Substitutions in a minibinder against an archaeal peptidase P60

The binder covered an exposed strand of an archaeal peptidase P60, along with the neighbouring loops and short helices. This surface offered backbone groups for hydrogen bonding, a hydrophobic patch and scattered charges. All structures and effects described here came from a computational model and remain unverified predictions.

Target sequence: MIRREEIVREAREWIGTPYRHQGRVKGVGCDCAGLIIGIAHSLGISTFDYRHYSRQPDASVLLSLCDEYLDRVDSLDAALPGDVLIFLIRRQPIHMGILTEKGTVIHVWPSVGKVVEHILDEKWRRRIYRVYRYKEVI

Starting binder, 73 residues: QKLSLRERLEAALKKAGLDSNSSITDIARVAYKLFGDDADILAGYDEKNQVFLFVAAKNEDGEPESFIYKIKQ

Predicted starting complex, target first:
Amino acid sequence: MIRREEIVREAREWIGTPYRHQGRVKGVGCDCAGLIIGIAHSLGISTFDYRHYSRQPDASVLLSLCDEYLDRVDSLDAALPGDVLIFLIRRQPIHMGILTEKGTVIHVWPSVGKVVEHILDEKWRRRIYRVYRYKEVI
Amino acid sequence: QKLSLRERLEAALKKAGLDSNSSITDIARVAYKLFGDDADILAGYDEKNQVFLFVAAKNEDGEPESFIYKIKQ
Repeated sequence: MIRREEIVREAREWIGTPYRHQGRVKGVGCDCAGLIIGIAHSLGISTFDYRHYSRQPDASVLLSLCDEYLDRVDSLDAALPGDVLIFLIRRQPIHMGILTEKGTVIHVWPSVGKVVEHILDEKWRRRIYRVYRYKEVI
Repeated sequence: QKLSLRERLEAALKKAGLDSNSSITDIARVAYKLFGDDADILAGYDEKNQVFLFVAAKNEDGEPESFIYKIKQ
């Protein structure tokens, strides 16, 4: 049983973590999946890990894993702090981050090079493809 | 002479009477106008609460280029 505030607080501790392909370690390195997985590990929500992916994201694999290990939220309007947002990048649903109570997103972008808190404008809000939720969240 | 994306943004901000002390909203507006809809523009802040604008677009050679513009807040 994990509160939404705990997920966001944990995600904020990852801000500054360098980008590393398949990294899972706070302060040392993560990619976008590694951030989502690493938060779950830190909070004891799951021991799940998956490493069979390249630097070229595969949308079908990503969504399939999200469908299996997270709960899909019915609509974008039902998103709450602590939820995992999936973004379209060049029309491909291949990027993810954590929604905050400020309406920002915590995520790691490779060319930015580290985990940051993203201030969403309308163009970025339109890229939101799907919302997922960690299991056992209240 | 070919200018970097950063140099182009700085020149456009100066012409608009803006600089790194201006609001993120005003700076982002100039960047969107300058680089167009195909650019990736991301406003955010880092672990030191540094406000920044990330820009990725094609440069004057048509090749991908990106930079981080630090905003003094």

The binder's first strand paired with the target's backbone around E117 and I119. Its second helix met target D121 and K123, and its second strand lay against target W109, V112 and V116. Each mutant was built on and compared with the reference, the best design up to that point.

Following A43→Q and G44→N, the complex was predicted to be far less stable. Both positions lay in the binder's first strand, where A43 had formed a backbone hydrogen bond with target I119 and G44 had grazed target E117, H118 and I119. The mutant could not be placed reliably. Larger side chains may have crowded the paired strands, though either substitution could have been responsible.

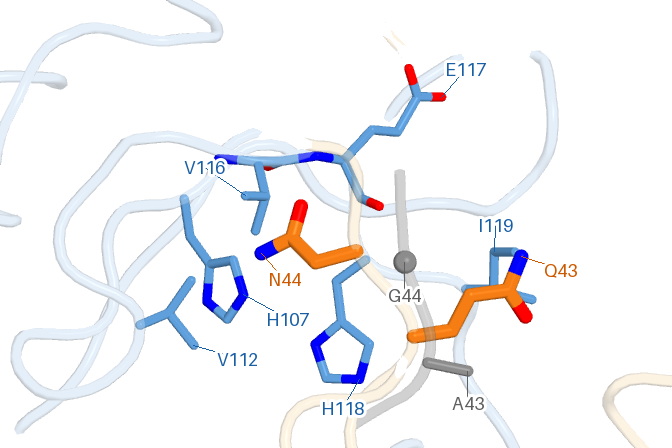
A43→Q and G44→N laid onto the earlier pose near target E117, H118 and I119, with old side chains gray, new ones orange and target residues blue. Throughout, dashed lines are the polar contacts of just the one model drawn; only those that persist from model to model count as bonds in the text.

With T25→Y and L42→I in place, the binder appeared to outbind the reference in the model. In the second helix, T25 had made no lasting contact, whereas Y25 rested against target I119. In the first strand, L42 had touched target H118, and I42 reached W109 and W124 as well. Broader hydrophobic contact probably helped, and the branched isoleucine suits a strand, but the two effects were not separated. This mutant became the reference.

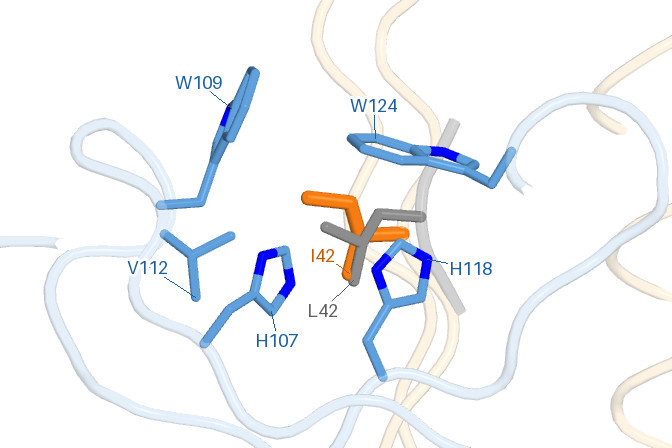
L42→I beside target W109, H118 and W124.

Computationally, the binder carrying F54→Y bound unfavorably compared with the reference. Either ring, on the binder's second strand, lay against target S111 and V112, and the added hydroxyl found no hydrogen-bond partner on the target. Elsewhere, binder Y45 lost touch with target I119 while other contacts formed, leaving no clear cause. F54 was kept.

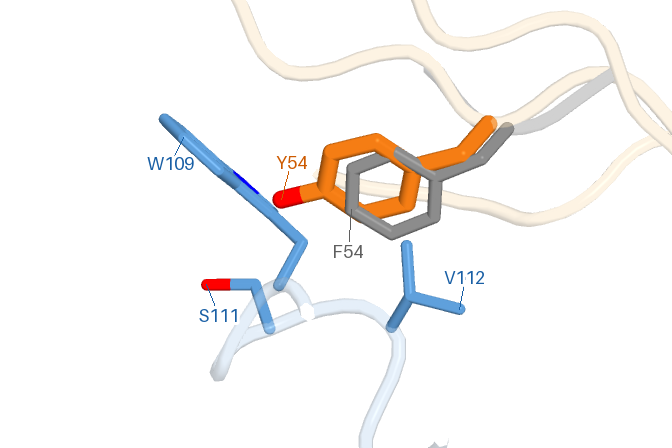
F54→Y beside target W109, S111 and V112.

The mutant with I24→L and F54→Y showed a predicted loss of affinity. L24, in the second helix, met target I119 just as isoleucine had. Y54 now reached target W109 too, but binder D37 lost its salt bridge to target K123. Since F54→Y had been unfavorable alone, the result said little about leucine at 24, and neither was kept.

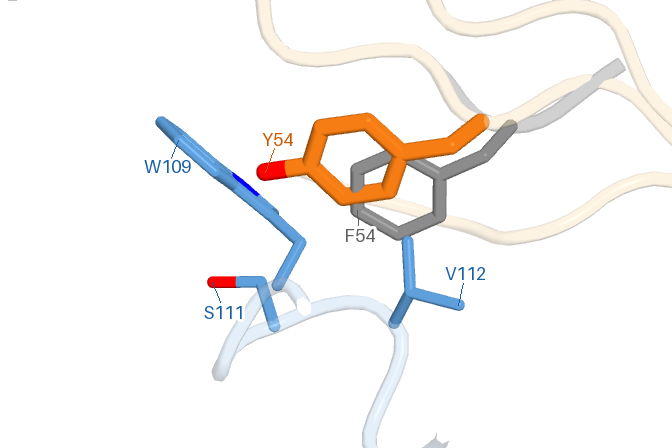
F54→Y in the double mutant, with target W109, S111 and V112.

After I24→T and D46→L, the modelled complex was much less stable. Binder I24 had provided hydrophobic contact with target I119, and D46, in the first strand, had formed a salt bridge with target K114. No dependable pose emerged. Threonine offers less nonpolar surface and leucine cannot pair with a lysine's charge, so either could have contributed.

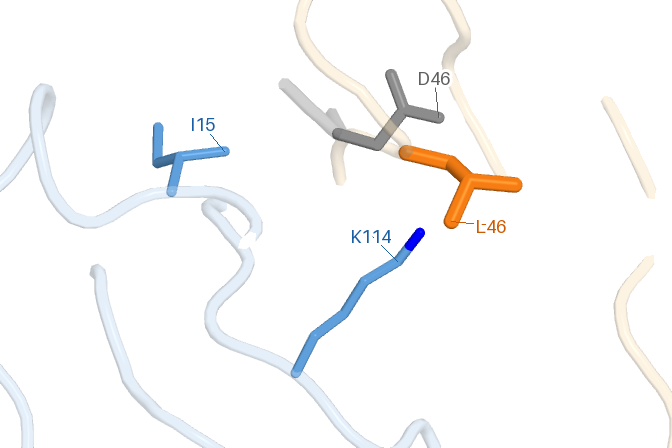
D46→L near target I15 and K114.

With Y45→Q and F52→V, the binder was predicted to fall far short of the reference. Q45 kept the first strand's backbone hydrogen bond to target E117 but lost the tyrosine's side-chain contact with E117 and I119. On the second strand, V52 no longer held on to target V116 as F52 had. Removing both rings probably left too little of this surface covered, and the mutant was dropped.

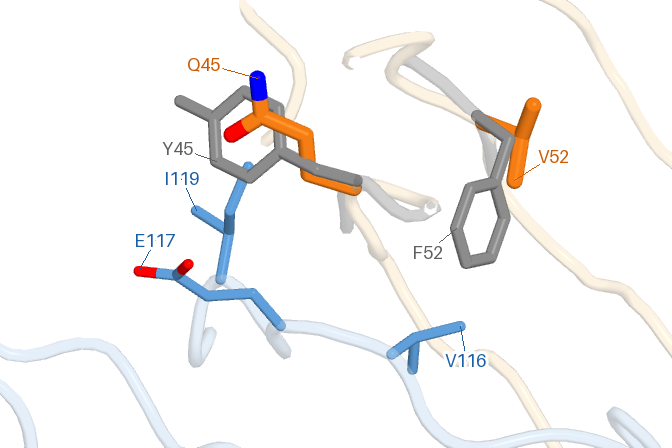
Y45→Q and F52→V beside target V116, E117 and I119.

In the calculation, the binder carrying Y32→F and I41→Y bound far less favorably than the reference, and its position on the target was uncertain. Y32, in the second helix, had hydrogen-bonded to target D121, which a phenylalanine side chain cannot do. I41 had made a backbone hydrogen bond to target W124, and a bulky tyrosine may have disturbed that end of the binder's first strand. Neither explanation was tested alone.

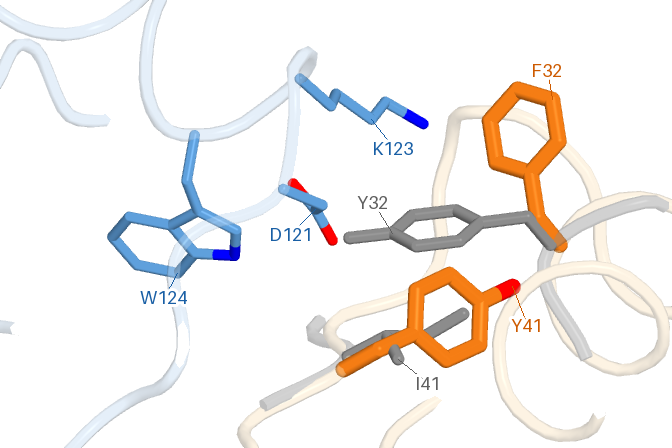
Y32→F and I41→Y laid onto the earlier pose near target D121, K123 and W124.

Combining Y32→R and I42→L gave a large predicted loss of affinity. R32 stayed against target K123 but lost the tyrosine's hydrogen bond and contact with D121. L42 kept target W109, H118 and W124 and added V112, so its contacts did not explain the loss. Farther along the strand, binder D46 lost its salt bridge to target K114. The reference stood.

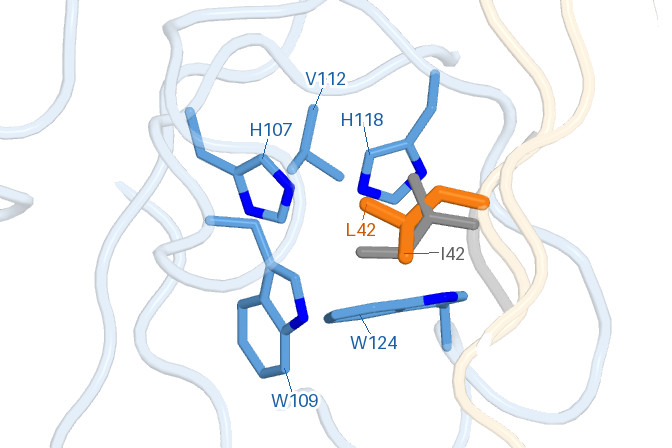
I42→L among target W109, V112, H118 and W124.

Following Y45→T and F52→M, the complex was computed to be less stable. T45 preserved the backbone bond to target E117 without the ring's contact with E117 and I119, while M52 still reached target V116. Binder D37 also let go of target K123. The loss was milder than with Q45 and V52, perhaps because methionine still covered the valine, but the pair was not retained.

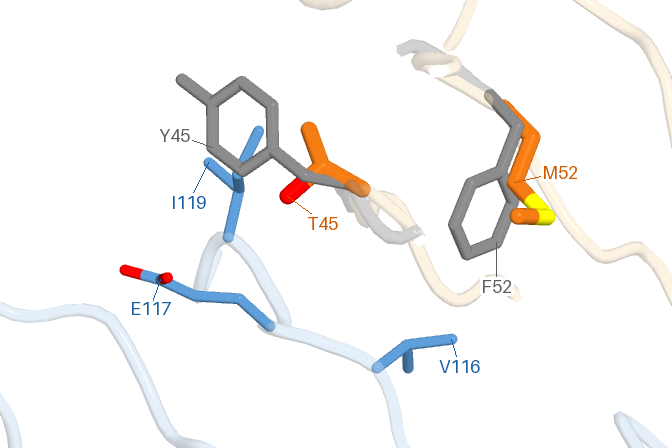
Y45→T and F52→M beside target V116, E117 and I119.

With F54→L in place, the modelled binder appeared to underperform the reference. Leucine touched the same target residues, S111 and V112, so the contacts gave no clear reason. With tyrosine also unfavorable, the site seemed to prefer a flat, wholly nonpolar ring, and F54 stayed.

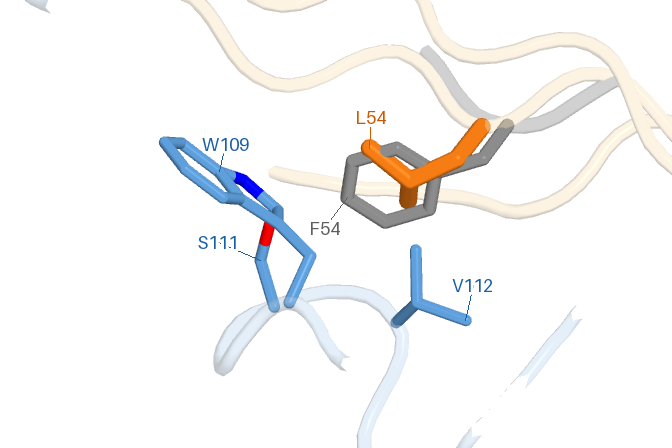
F54→L beside target W109, S111 and V112.

Computationally, the binder carrying D37→E bound comparably to the reference. This loop residue kept its backbone hydrogen bond to target K123 but lost the salt bridge and close side-chain contact. That charge pair seemed to contribute little, as is common for ones exposed to water. D37 was retained.

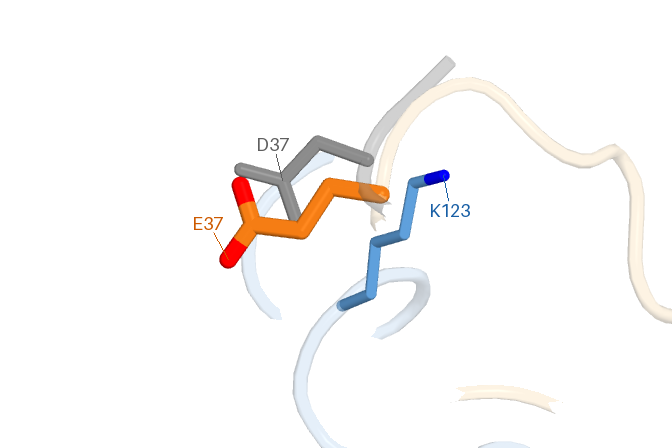
D37→E beside target K123.

For Y32→R with E47→D, predicted affinity was about unchanged. This time R32 formed a salt bridge with target D121, plausibly replacing the tyrosine's hydrogen bond. In the loop after the first strand, D47 preserved the glutamate's contacts with target I15 and G16 and its salt bridge to K114. Arginine at 32 was therefore tolerable in this setting, which cast some suspicion on I42→L in the earlier pairing. Neither substitution was carried forward.

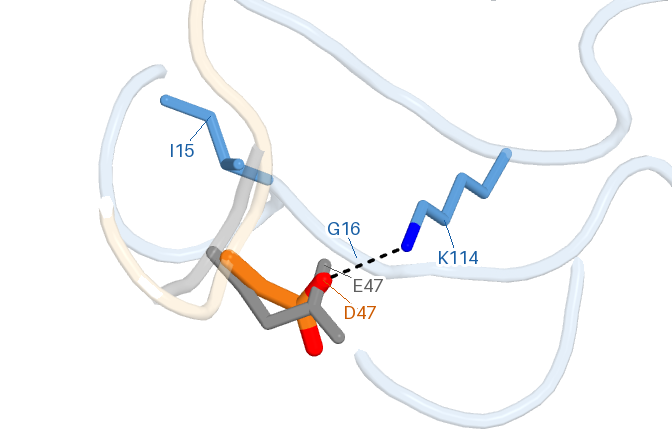
E47→D beside target I15, G16 and K114.

After D40→L and I42→V, the complex was predicted to be less stable. At the start of the first strand, D40 had only brushed target W109 and R127, whereas L40 settled against W109 and W124. The shorter V42, however, lost both tryptophans and kept only target H118. Contact from position 40 may have been a poor replacement for that from 42, and both substitutions were discarded.

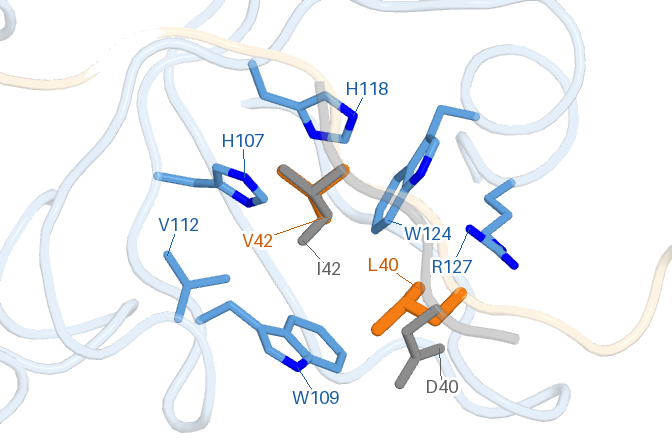
D40→L and I42→V near target W109, H118 and W124.

With Y32→W in place, the binder was predicted to outbind the reference. Tryptophan kept the hydrogen bond to target D121 and the contact with D121 and K123. Its larger ring may have covered them better while still donating a hydrogen bond. Binder D40 gained contact with target W109, and D37 loosened its hold on target K123. This mutant became the reference.

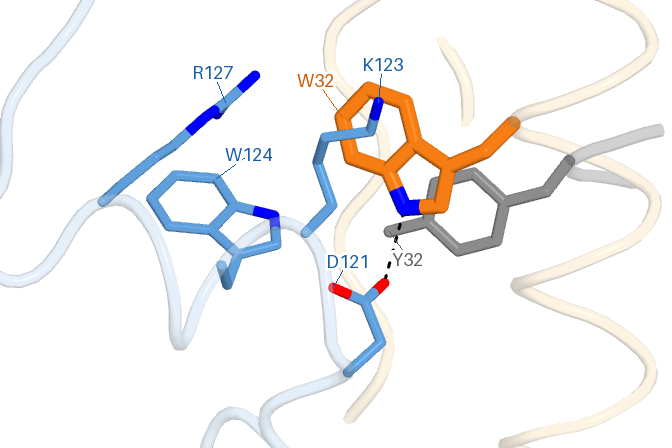
Y32→W near target D121, K123 and W124.

In the model, the binder carrying Y45→F and E47→F bound much less favorably than the reference. F45 kept target E117 but lost I119. F47 still touched target I15 but gave up G16 and the salt bridge to K114, and binder D46 lost its own bridge to that lysine. Leaving K114 without these acidic partners was a plausible cause, though the missing hydroxyl at 45 could also have mattered. Neither was kept.

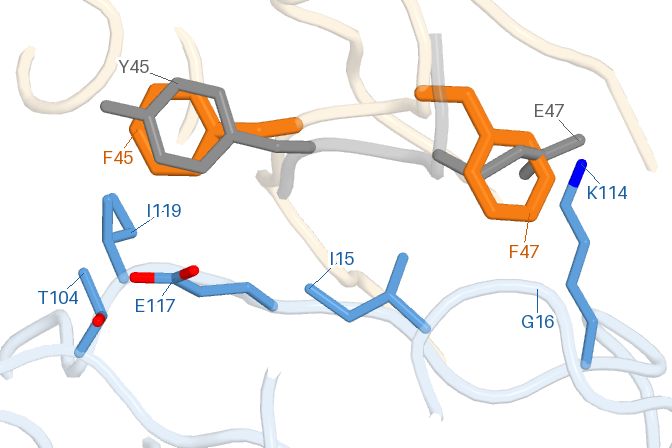
Y45→F and E47→F near target I15, K114, E117 and I119.

The mutant with A28→D and D40→E showed a predicted gain in affinity. In the second helix, A28 had hardly reached target D121, while D28 contacted both I119 and D121, at the price of bringing like charges together. E40 gave up the aspartate's salt bridge to target R90, stayed against W109, and hydrogen-bonded to W109 and S111. Its longer reach may have outweighed the repulsion, but neither substitution was isolated. Both were carried forward.

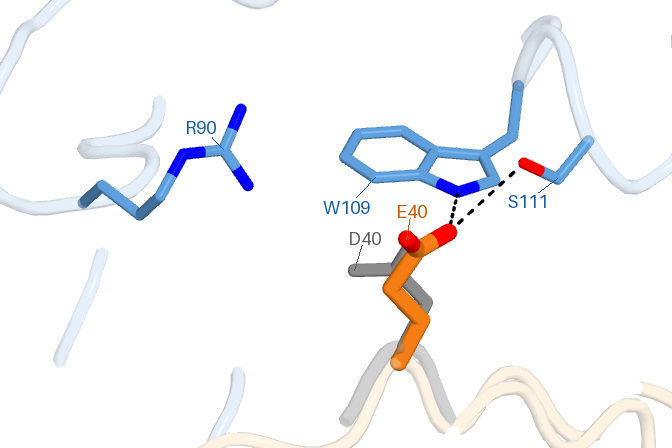
D40→E near target R90, W109 and S111.

That mutant was the best overall, carrying T25→Y, A28→D, Y32→W, D40→E and L42→I. It was predicted to bind far better than the starting design, with a confidently modelled interface.

Final binder: QKLSLRERLEAALKKAGLDSNSSIYDIDRVAWKLFGDDAEIIAGYDEKNQVFLFVAAKNEDGEPESFIYKIKQ

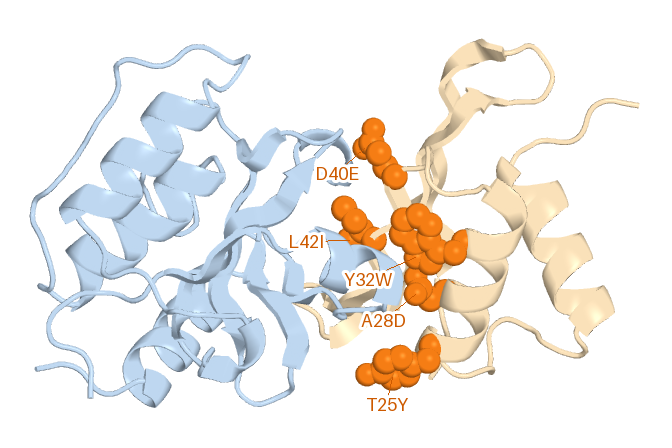
The final complex, with the target pale blue, the binder pale orange and side chains that differ from the start shown as orange spheres.

Against this target, the predictions favored a binder strand bonded through the backbone at 41, 43 and 45 to target W124, I119 and E117, with small residues at 43 and 44. They favored isoleucine at binder 42 among target W109, H118 and W124, and nonpolar surface at 24 and 25 against target I119. Rings fared best at binder 45, 52 and 54, with phenylalanine preferred at 54. Target D121 suited a hydrogen-bond donor at binder 32, especially tryptophan. Acids at binder 46 and 47 matched target K114, and glutamate at 40 reached target W109 and S111, while the salt bridge from binder 37 appeared dispensable.

The predictions argued against enlarging the residues at the strand pairing, shrinking the side chains at 42, 45 and 52, or removing the acids facing target K114. Those warnings came from paired substitutions, so they were less certain for any single position than the preferences at 32 and 54.